A binder to this site on a DUF6894 family protein from Acetobacteraceae had to cover greasy side chains while living next to charged ones. Hydrophobic residues from a strand and a helix lay close together, bordered by acidic side chains and polar loops. The starting binder was a nanobody of 124 residues.

Target sequence: MPRFFFDIDDGETQSTDEEGTELLDGEAASREATSVLPEIARNRRLGGNRRDLTCDVRNGGGQVIFTTSLSQVGRWLKQPLQEVS

Starting nanobody: QVQLQESGGGLVQPGGSLRLSCAASGRTSIALQMGWFRQAPGKGREFVASIDRFNGRTDYTDSVKGRFTISRDNAKNTMYLQMNNLKPEDTATYYCARSLSLVLTDDESDYTHWGQGTQVTVSS

The predicted pose of the binder on its target:
């Protein structure tokens, strides 16, 4: 089976996949990349009002063939402490 | 949810060997970091070894370096700890654990999923 490499950036740390995983095809690799980001997000406290996670899938030739990201953006429409009026 | 199950523990004489296995179940094709911890009677749980899923880098506590080897089989979603030249001081319950850290960690609090443990007893 072809081998794919998953590079992950959580906004603070970038992990470069040097070992890779044998998967059926690029679509299988895209599903793996897409499924991992929510799992990371569930278990992190990301600072600020924006959280960005990215996973790039590289093939055996070193080409990035798929990228996926998970972003959470929050903003106050009224400040919580100023809701007293 | 991920479930972790250790196996391979037992009674062994000093100088002997054991191989522990940690099988993961559930939807976890990619586990970011995996590790082994151990707890001897009356002591806290201590770090033994960890392995990074993506680059295969490993870390070991000093007392096991050169004797223990952590490895993974990604196709089987299984982690192993090969323990050679076992000593009475290695007697403990061994736990496998999974972390979502992007870097190797020996900090127990960074591990979110834990197995129930397997007993290793080293005595003559």
């Amino acid at each position: 089976m072809p081998r794919f490499f998953f590079d992950i950036d959580d906004g603070e740390t970038q992990s470069t996949d040097e070992e890779g995983t044998e998967l059926l095809d690029g679509e299988a690799a895209s599903r793996e990349a897409t499924s991992v980001l929510p799992e990371i997000a569930r278990n992190r406290r990301l600072g600020g009002n924006r959280r960005d996670l990215t996973c790039d899938v590289r093939n055996g030739g070193g080409q990035v063939i798929f990228t996926t990201s998970l972003s959470q953006v929050g903003r106050w429409l009224k400040q919580p402490l100023q809701e007293v009026s | 949810q991920v479930q972790l199950q250790e196996s391979g523990g037992g009674l062994v004489q000093p100088g002997g060997s054991l191989r522990l296995s940690c099988a993961a179940s559930g939807r976890t094709s990619i586990a970011l970091q995996m590790g082994w911890f151990r707890q001897a009677p009356g002591k806290g749980r201590e770090f033994v070894a960890s392995i990074d899923r993506f680059n295969g880098r490993t870390d070991y506590t000093d007392s096991v370096k050169g004797r223990f080897t952590i490895s993974r089989d990604n196709a089987k979603n299984t982690m192993y700890l090969q323990m050679n030249n076992l000593k009475p001081e290695d007697t403990a319950t061994y736990y496998c654990a999974r972390s979502l850290s992007l870097v190797l960690t020996d900090d127990e609090s960074d591990y979110t999923h834990w197995g129930q443990g397997t007993q290793v007893t080293v005595s003559s």

Residues are numbered sequentially along each chain, not by an antibody scheme. Every structure and every change in binding described here was computed, and none was measured.

At the start, the nanobody's CDR1 lay against the target's helix, CDR2 met the stretch from Asp17 to Thr21, and CDR3 reached both the far end of the helix and the region around Ile8. This design was the first lead, and each round was compared with the current lead.

The first round made the swap Leu102→Thr in CDR3, where the leucine had packed against the target's Ile8, Asp10 and Thr13. Predicted binding was reduced, and the variant could not be placed on the target with confidence. Threonine is shorter and more polar, so it probably could not supply the same nonpolar cover.

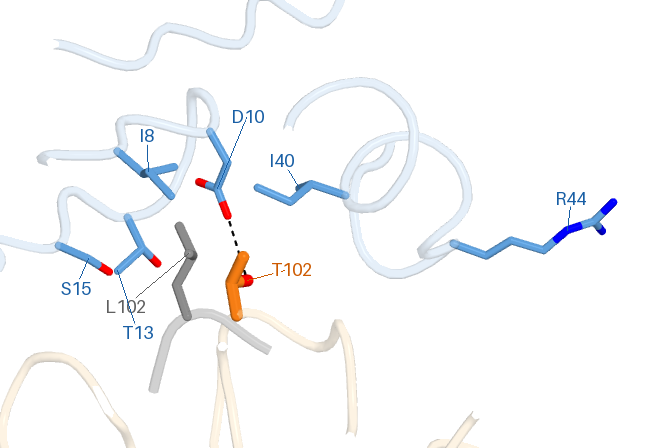
Leu102→Thr near the target's Ile8, Asp10 and Thr13, with the old side chain in gray, the new one in orange and target residues in blue. Throughout, dashed lines are the polar contacts of just the one model drawn; the text counts only contacts that most of the models share.

Round two tried Phe54→Tyr in CDR2. The phenylalanine had rested on the target's Ile8 and Asp17, while its backbone formed a hydrogen bond with that of Glu18. Computed binding went down, and no reliable complex emerged. Tyrosine adds only a hydroxyl, which suggested little tolerance for extra length or polarity at the ring's tip.

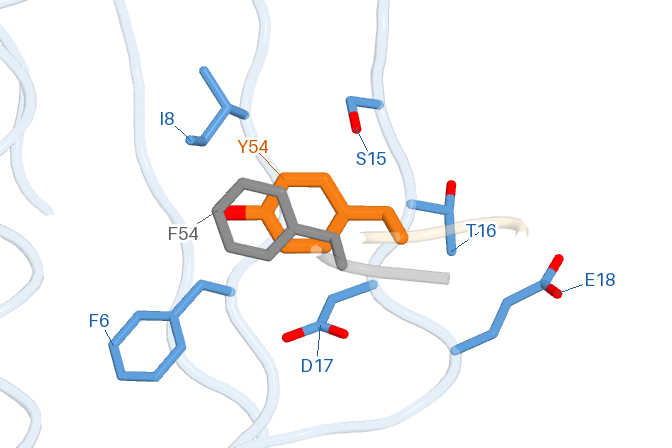
Phe54→Tyr beside the target's Phe6, Ile8, Asp17 and Glu18.

Round three combined Phe54→Tyr with Leu32→Trp in CDR1 and Arg53→Gly in CDR2. Leu32 had touched the target's Ile40, and Arg53 had donated a hydrogen bond to its Thr21. The variant was predicted to bind more weakly, with an uncertain placement. Since the tyrosine had already been unfavorable alone, little could be learned about the other two swaps.

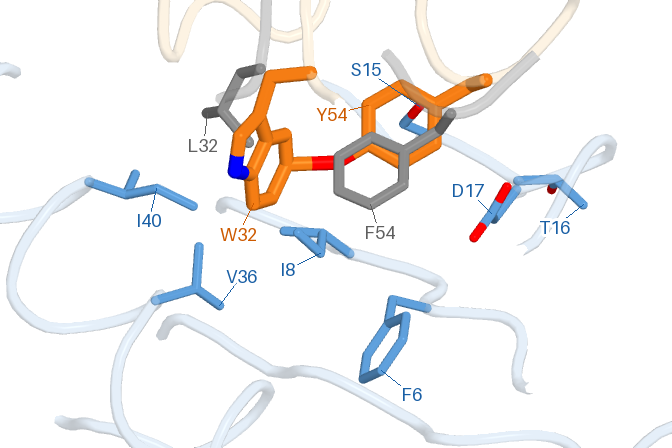
Phe54→Tyr and Leu32→Trp with the target's Ile8, Asp17, Val36 and Ile40.

In round four, Phe54→Leu put a branched aliphatic side chain in place of the ring that lay on the target's Ile8 and Asp17. This was computed to be unfavorable, and the binding geometry was left unresolved. Together with the tyrosine result, it implied that the position needed phenylalanine's flat, nonpolar shape as well as hydrophobicity.

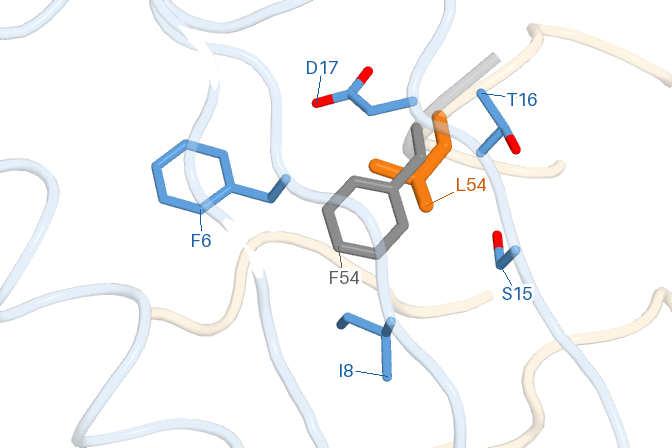
Phe54→Leu among the target's Phe6, Ile8 and Asp17.

Round five brought Asp52→Asn in CDR2, with Leu100→Glu and Val103→Asp in CDR3. Asp52 had no lasting target contact, and Val103 only grazed the target's Thr13. Leu100 had packed on the target's Glu39 and Asn43, with a backbone hydrogen bond to Arg44.

Predicted binding was essentially unchanged, so the current lead stayed. Glu100 packed on the target's Glu39 and Ile40, despite bringing a negative charge near Glu39. Asn52 and Asp103 made no steady contact, and the binder's Leu102 lost touch with the target's Thr13. Glutamate's methylene groups may have preserved some packing, although the combined swaps could have hidden offsetting effects.

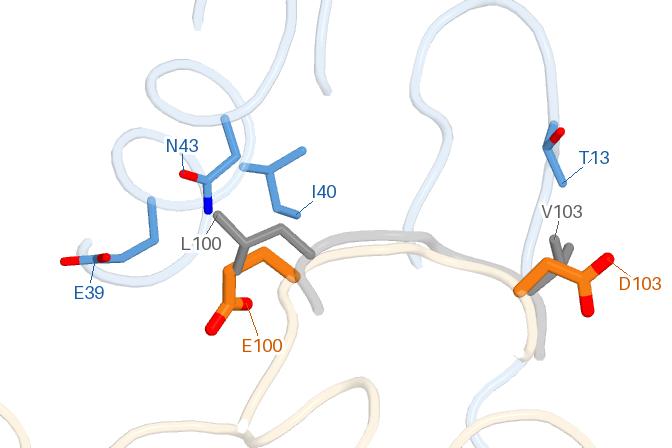
Leu100→Glu and Val103→Asp near the target's Thr13, Glu39, Ile40 and Asn43.

Round six made the swaps Leu32→Ile, Arg98→Tyr and Leu102→Ala. The two leucines had covered the target's Ile40 and the area around Ile8, and Arg98 in CDR3 had formed a salt bridge with its Glu39. Computed binding fell sharply, leaving no trustworthy pose. Tyrosine cannot form that salt bridge and alanine offers little packing surface, but the loss could not be assigned to one swap.

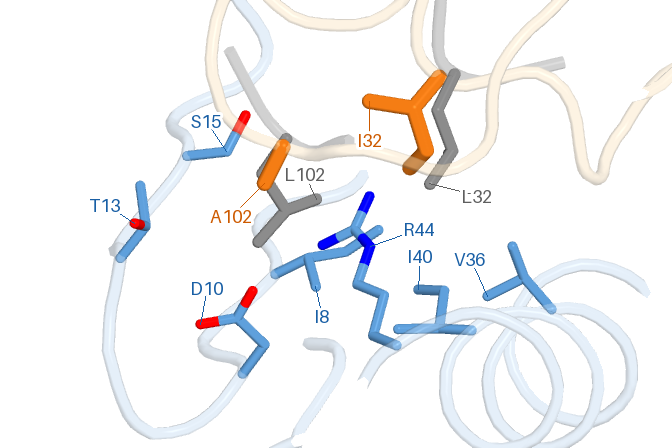
Leu102→Ala and Leu32→Ile with the target's Ile8, Thr13, Val36 and Ile40.

Round seven tested Ile30→Thr and Leu32→Glu in CDR1, along with Asn55→Lys in CDR2. Ile30 had nestled against the target's Phe6, Glu32 and Val36, Leu32 had met Ile40, and Asn55 had only brushed Glu18 and Glu19. The nanobody was predicted to bind much more weakly and found no convincing position. A plausible cause was the arrival of polar groups on a hydrophobic patch, where they would shed water with little in return.

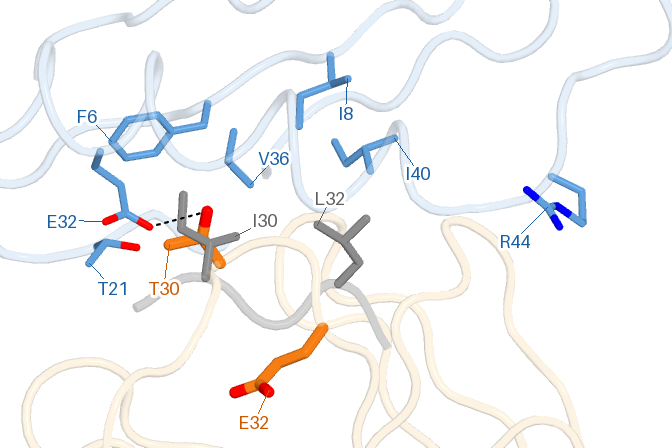
Ile30→Thr and Leu32→Glu facing the target's Phe6, Glu32, Val36 and Ile40.

Round eight used Leu102→Lys alone, replacing the leucine that lay over the target's Ile8, Asp10 and Thr13. Predicted binding was greatly reduced, and the complex could not be modelled confidently. A nearby aspartate was apparently not enough to make a positive charge welcome. As with threonine, the likely cost was losing a well-fitted nonpolar group.

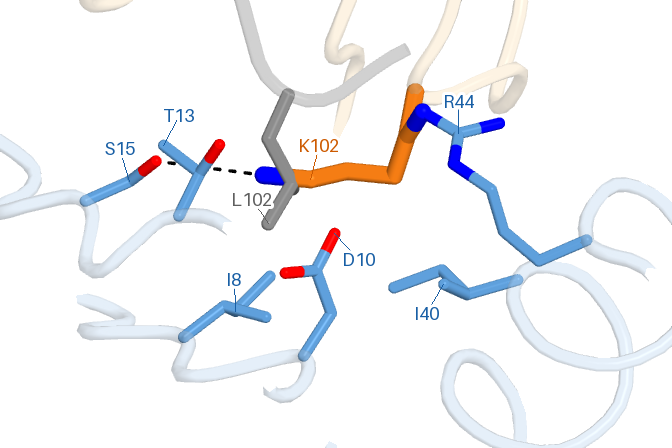
Leu102→Lys close to the target's Ile8, Asp10 and Thr13.

In round nine, the swap was Arg27→Val in CDR1, where the arginine had made no persistent contact with the target. Predicted binding was greatly improved, and this variant became the current lead.

Val27 made only glancing contact with the target's Glu39, too little to explain the gain. A small, β-branched residue may have helped CDR1 settle into a suitable shape. In this lead, the binder's Ser29 formed hydrogen bonds with the target's Glu32, and Arg53 made a salt bridge with its Asp17.

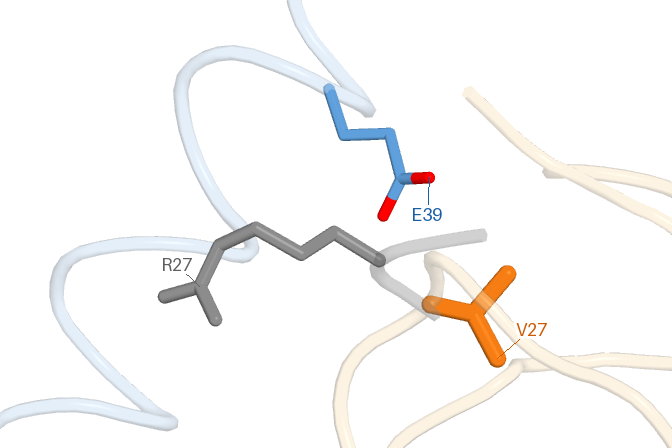
Arg27→Val and the target's Glu39.

Round ten applied Ile30→Asn, Arg53→Lys and Arg98→Tyr to the new lead. The isoleucine had packed on the target's Phe6, Glu32 and Val36, while the arginines had paired with its Asp17 and Glu39, respectively. Computed binding dropped steeply, and no dependable pose remained. A hydrophobic contact and both charge pairs had been altered together, so any of them could have been responsible.

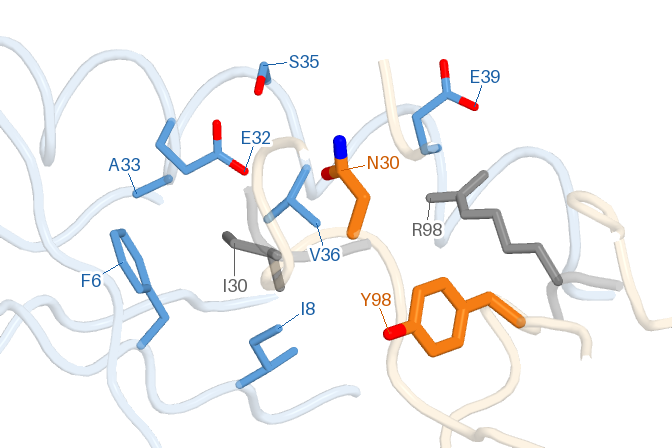
Ile30→Asn and Arg98→Tyr with the target's Phe6, Glu32, Val36 and Glu39.

Round eleven examined Leu32→Phe, at the CDR1 position that leaned on the target's Ile40. The swap was computed to be strongly unfavorable. Phe32 reached the target's Ile8 and Val36 as well as Ile40, but the binder's Ser29 lost a hydrogen bond to the target's Glu32. The rigid ring may have pushed the loop out of place. Touching more residues did not amount to a better fit.

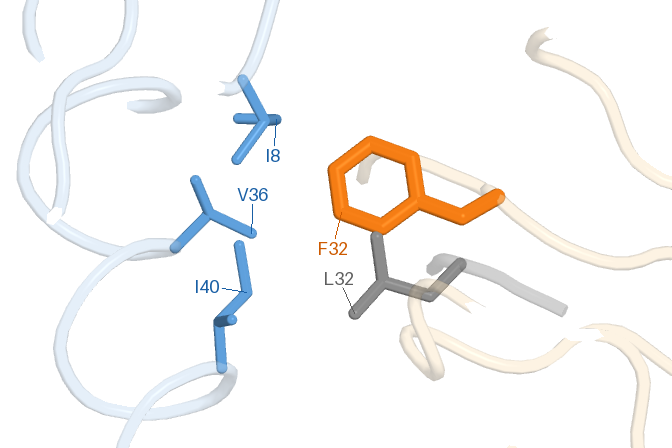
Leu32→Phe against the target's Ile8, Val36 and Ile40.

Round twelve joined Ser29→Arg and Met34→Asn in CDR1 with Ser101→Gln in CDR3. Ser29 had bonded to the target's Glu32 through both backbone and side chain, Met34 had no regular target contact, and Ser101 had skimmed Arg44. Predicted binding was reduced.

Arg29 kept the backbone bond and packed on the target's Glu32, but the side-chain hydrogen bond disappeared. Asn34 and Gln101 added nothing notable, while the binder's Thr28 and Thr112 gained packing on the target's Val36 and Asn43, respectively. The lost bond may have mattered, as may the polar swap at position 34, which usually points into a nanobody's core.

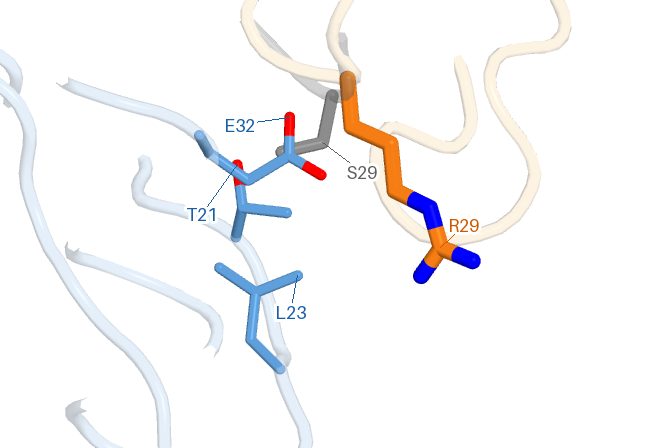
Ser29→Arg near the target's Thr21, Leu23 and Glu32.

Round thirteen made the conservative swap Arg98→Lys, at the CDR3 residue that formed a salt bridge with the target's Glu39. Computed binding went down by a large margin. Lys98 still made the salt bridge, so the contacts alone did not account for this. Arginine's longer reach and flat guanidinium group may have provided a geometry that lysine could not reproduce.

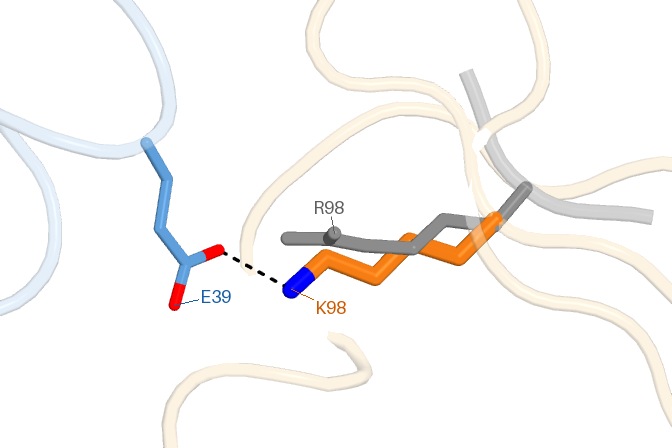
Arg98→Lys opposite the target's Glu39.

Round fourteen tried Phe54→Tyr on the lead carrying Val27. Here the phenylalanine had packed on the target's Ile8, Ser15, Thr16 and Asp17, with backbone bonds to Glu18 and Glu19. The variant was predicted to bind far more weakly.

Tyr54 lost the contact with the target's Ile8 and the bond to Glu19. The binder's Arg53 gained a bond to the backbone of the target's Gly20, but in CDR1, Ser29 let go of the target's Glu32 and Leu32 left Ile40. Accommodating the hydroxyl seemed to have shifted the nanobody enough to disturb a second loop.

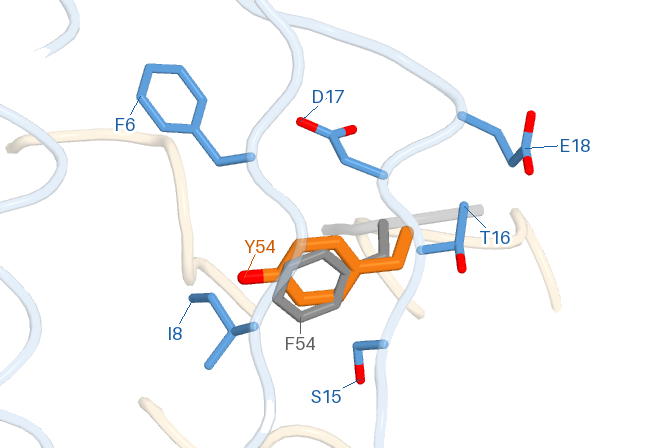
Phe54→Tyr alongside the target's Ile8, Ser15, Thr16 and Asp17.

Round fifteen combined Ile30→Val and Leu32→Met in CDR1 with Gly56→Ser in CDR2. Ile30 had sat on the target's Phe6, Glu32 and Val36, Leu32 had sat on Ile40, and Gly56 had lightly touched Glu19. Predicted binding was improved, and all three swaps passed into the current lead.

Val30 and Met32 kept the same partners, Ser56 made no steady contact, and Ser29 gained packing on the target's Glu32. The binder's Arg53 traded its salt bridge with the target's Asp17 for packing on Ile8 and a bond to the Phe6 backbone, while Phe54 withdrew from Ile8 and Ser15. A smaller valine and a flexible methionine may have let CDR1 seat more comfortably, though no swap was tested alone.

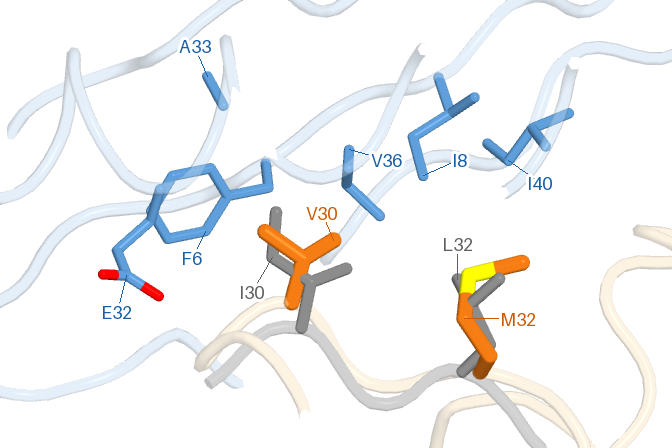
Ile30→Val and Leu32→Met with the target's Phe6, Glu32, Val36 and Ile40.

Round sixteen made the swaps Val30→Ile, Ala31→Ser and Met32→Leu in CDR1. Val30 had packed on the target's Phe6, Glu32 and Val36, Met32 had packed on Ile40, and Ala31 had no stable contact. Predicted binding was much reduced.

Ile30 retained those partners, but Leu32 left the target's Ile40 and only grazed Ile8 and Val36. The binder's Ser29 lost its packing on the target's Glu32, while Phe54 picked up Thr16. This was consistent with valine and methionine suiting the lead better, although Ser31, which made no steady contact, might also have altered the loop.

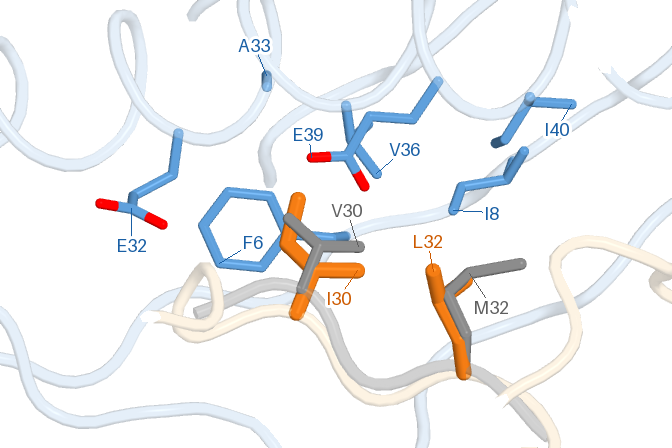
Val30→Ile and Met32→Leu by the target's Phe6, Ile8, Val36 and Ile40.

Round seventeen changed every CDR, with Ser29→Gly, Arg53→Phe and Leu102→Tyr. Ser29 had held the target's Glu32, and Arg53 had packed on Ile8 and bonded to Ser15 and the Phe6 backbone. Leu102 had covered the target's Ile8, Asp10, Thr13 and Ser15. The combination was computed to be highly unfavorable and gave no credible pose. Removing hydrogen-bonding side chains and crowding the leucine's site were both possible causes.

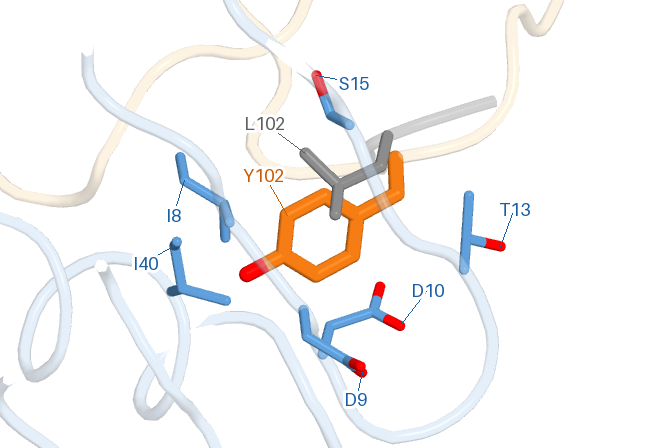
Leu102→Tyr laid onto the earlier design's pose, near the target's Ile8, Asp10, Thr13 and Ser15.

The best design overall came from round fifteen and carried Arg27→Val, Ile30→Val, Leu32→Met and Gly56→Ser. It was predicted to bind much more tightly than the starting nanobody, and its interface was modelled with confidence.

Final nanobody: QVQLQESGGGLVQPGGSLRLSCAASGVTSVAMQMGWFRQAPGKGREFVASIDRFNSRTDYTDSVKGRFTISRDNAKNTMYLQMNNLKPEDTATYYCARSLSLVLTDDESDYTHWGQGTQVTVSS

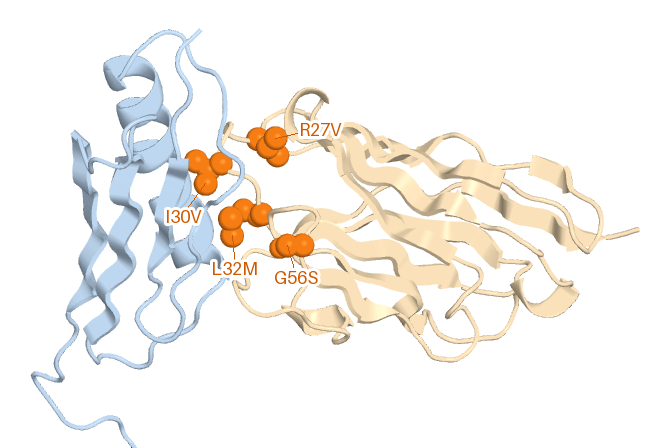
The whole final complex, with the target in pale blue, the binder in pale orange and the side chains that differ from the start as orange spheres.

For this target, the predictions favored modestly sized hydrophobic side chains over its nonpolar patch: the binder's Val30 on Phe6 and Val36, Met32 on Ile40, and Leu102 on Ile8 and the adjoining loop. Around these, they favored phenylalanine at binder position 54 against the target's Asp17 and Glu19, and arginine at 98 paired with its Glu39. The best design also used Ser29 to bond with the target's Glu32 and Arg53 to bond with Ser15 and the Phe6 backbone, though neither was varied alone. Valine was much preferred to arginine at binder position 27, despite its slight contact, and position 100 appeared more tolerant than its neighbors at 98 and 102.

The predictions argued against an aromatic ring at binder position 32, polar or charged residues at 102, tyrosine or leucine at 54, and lysine at 98. Polar residues at 30 also fared poorly, though only in combinations. Across the site, a close fit that preserved the surrounding hydrogen bonds was favored over added bulk or a merely matching charge.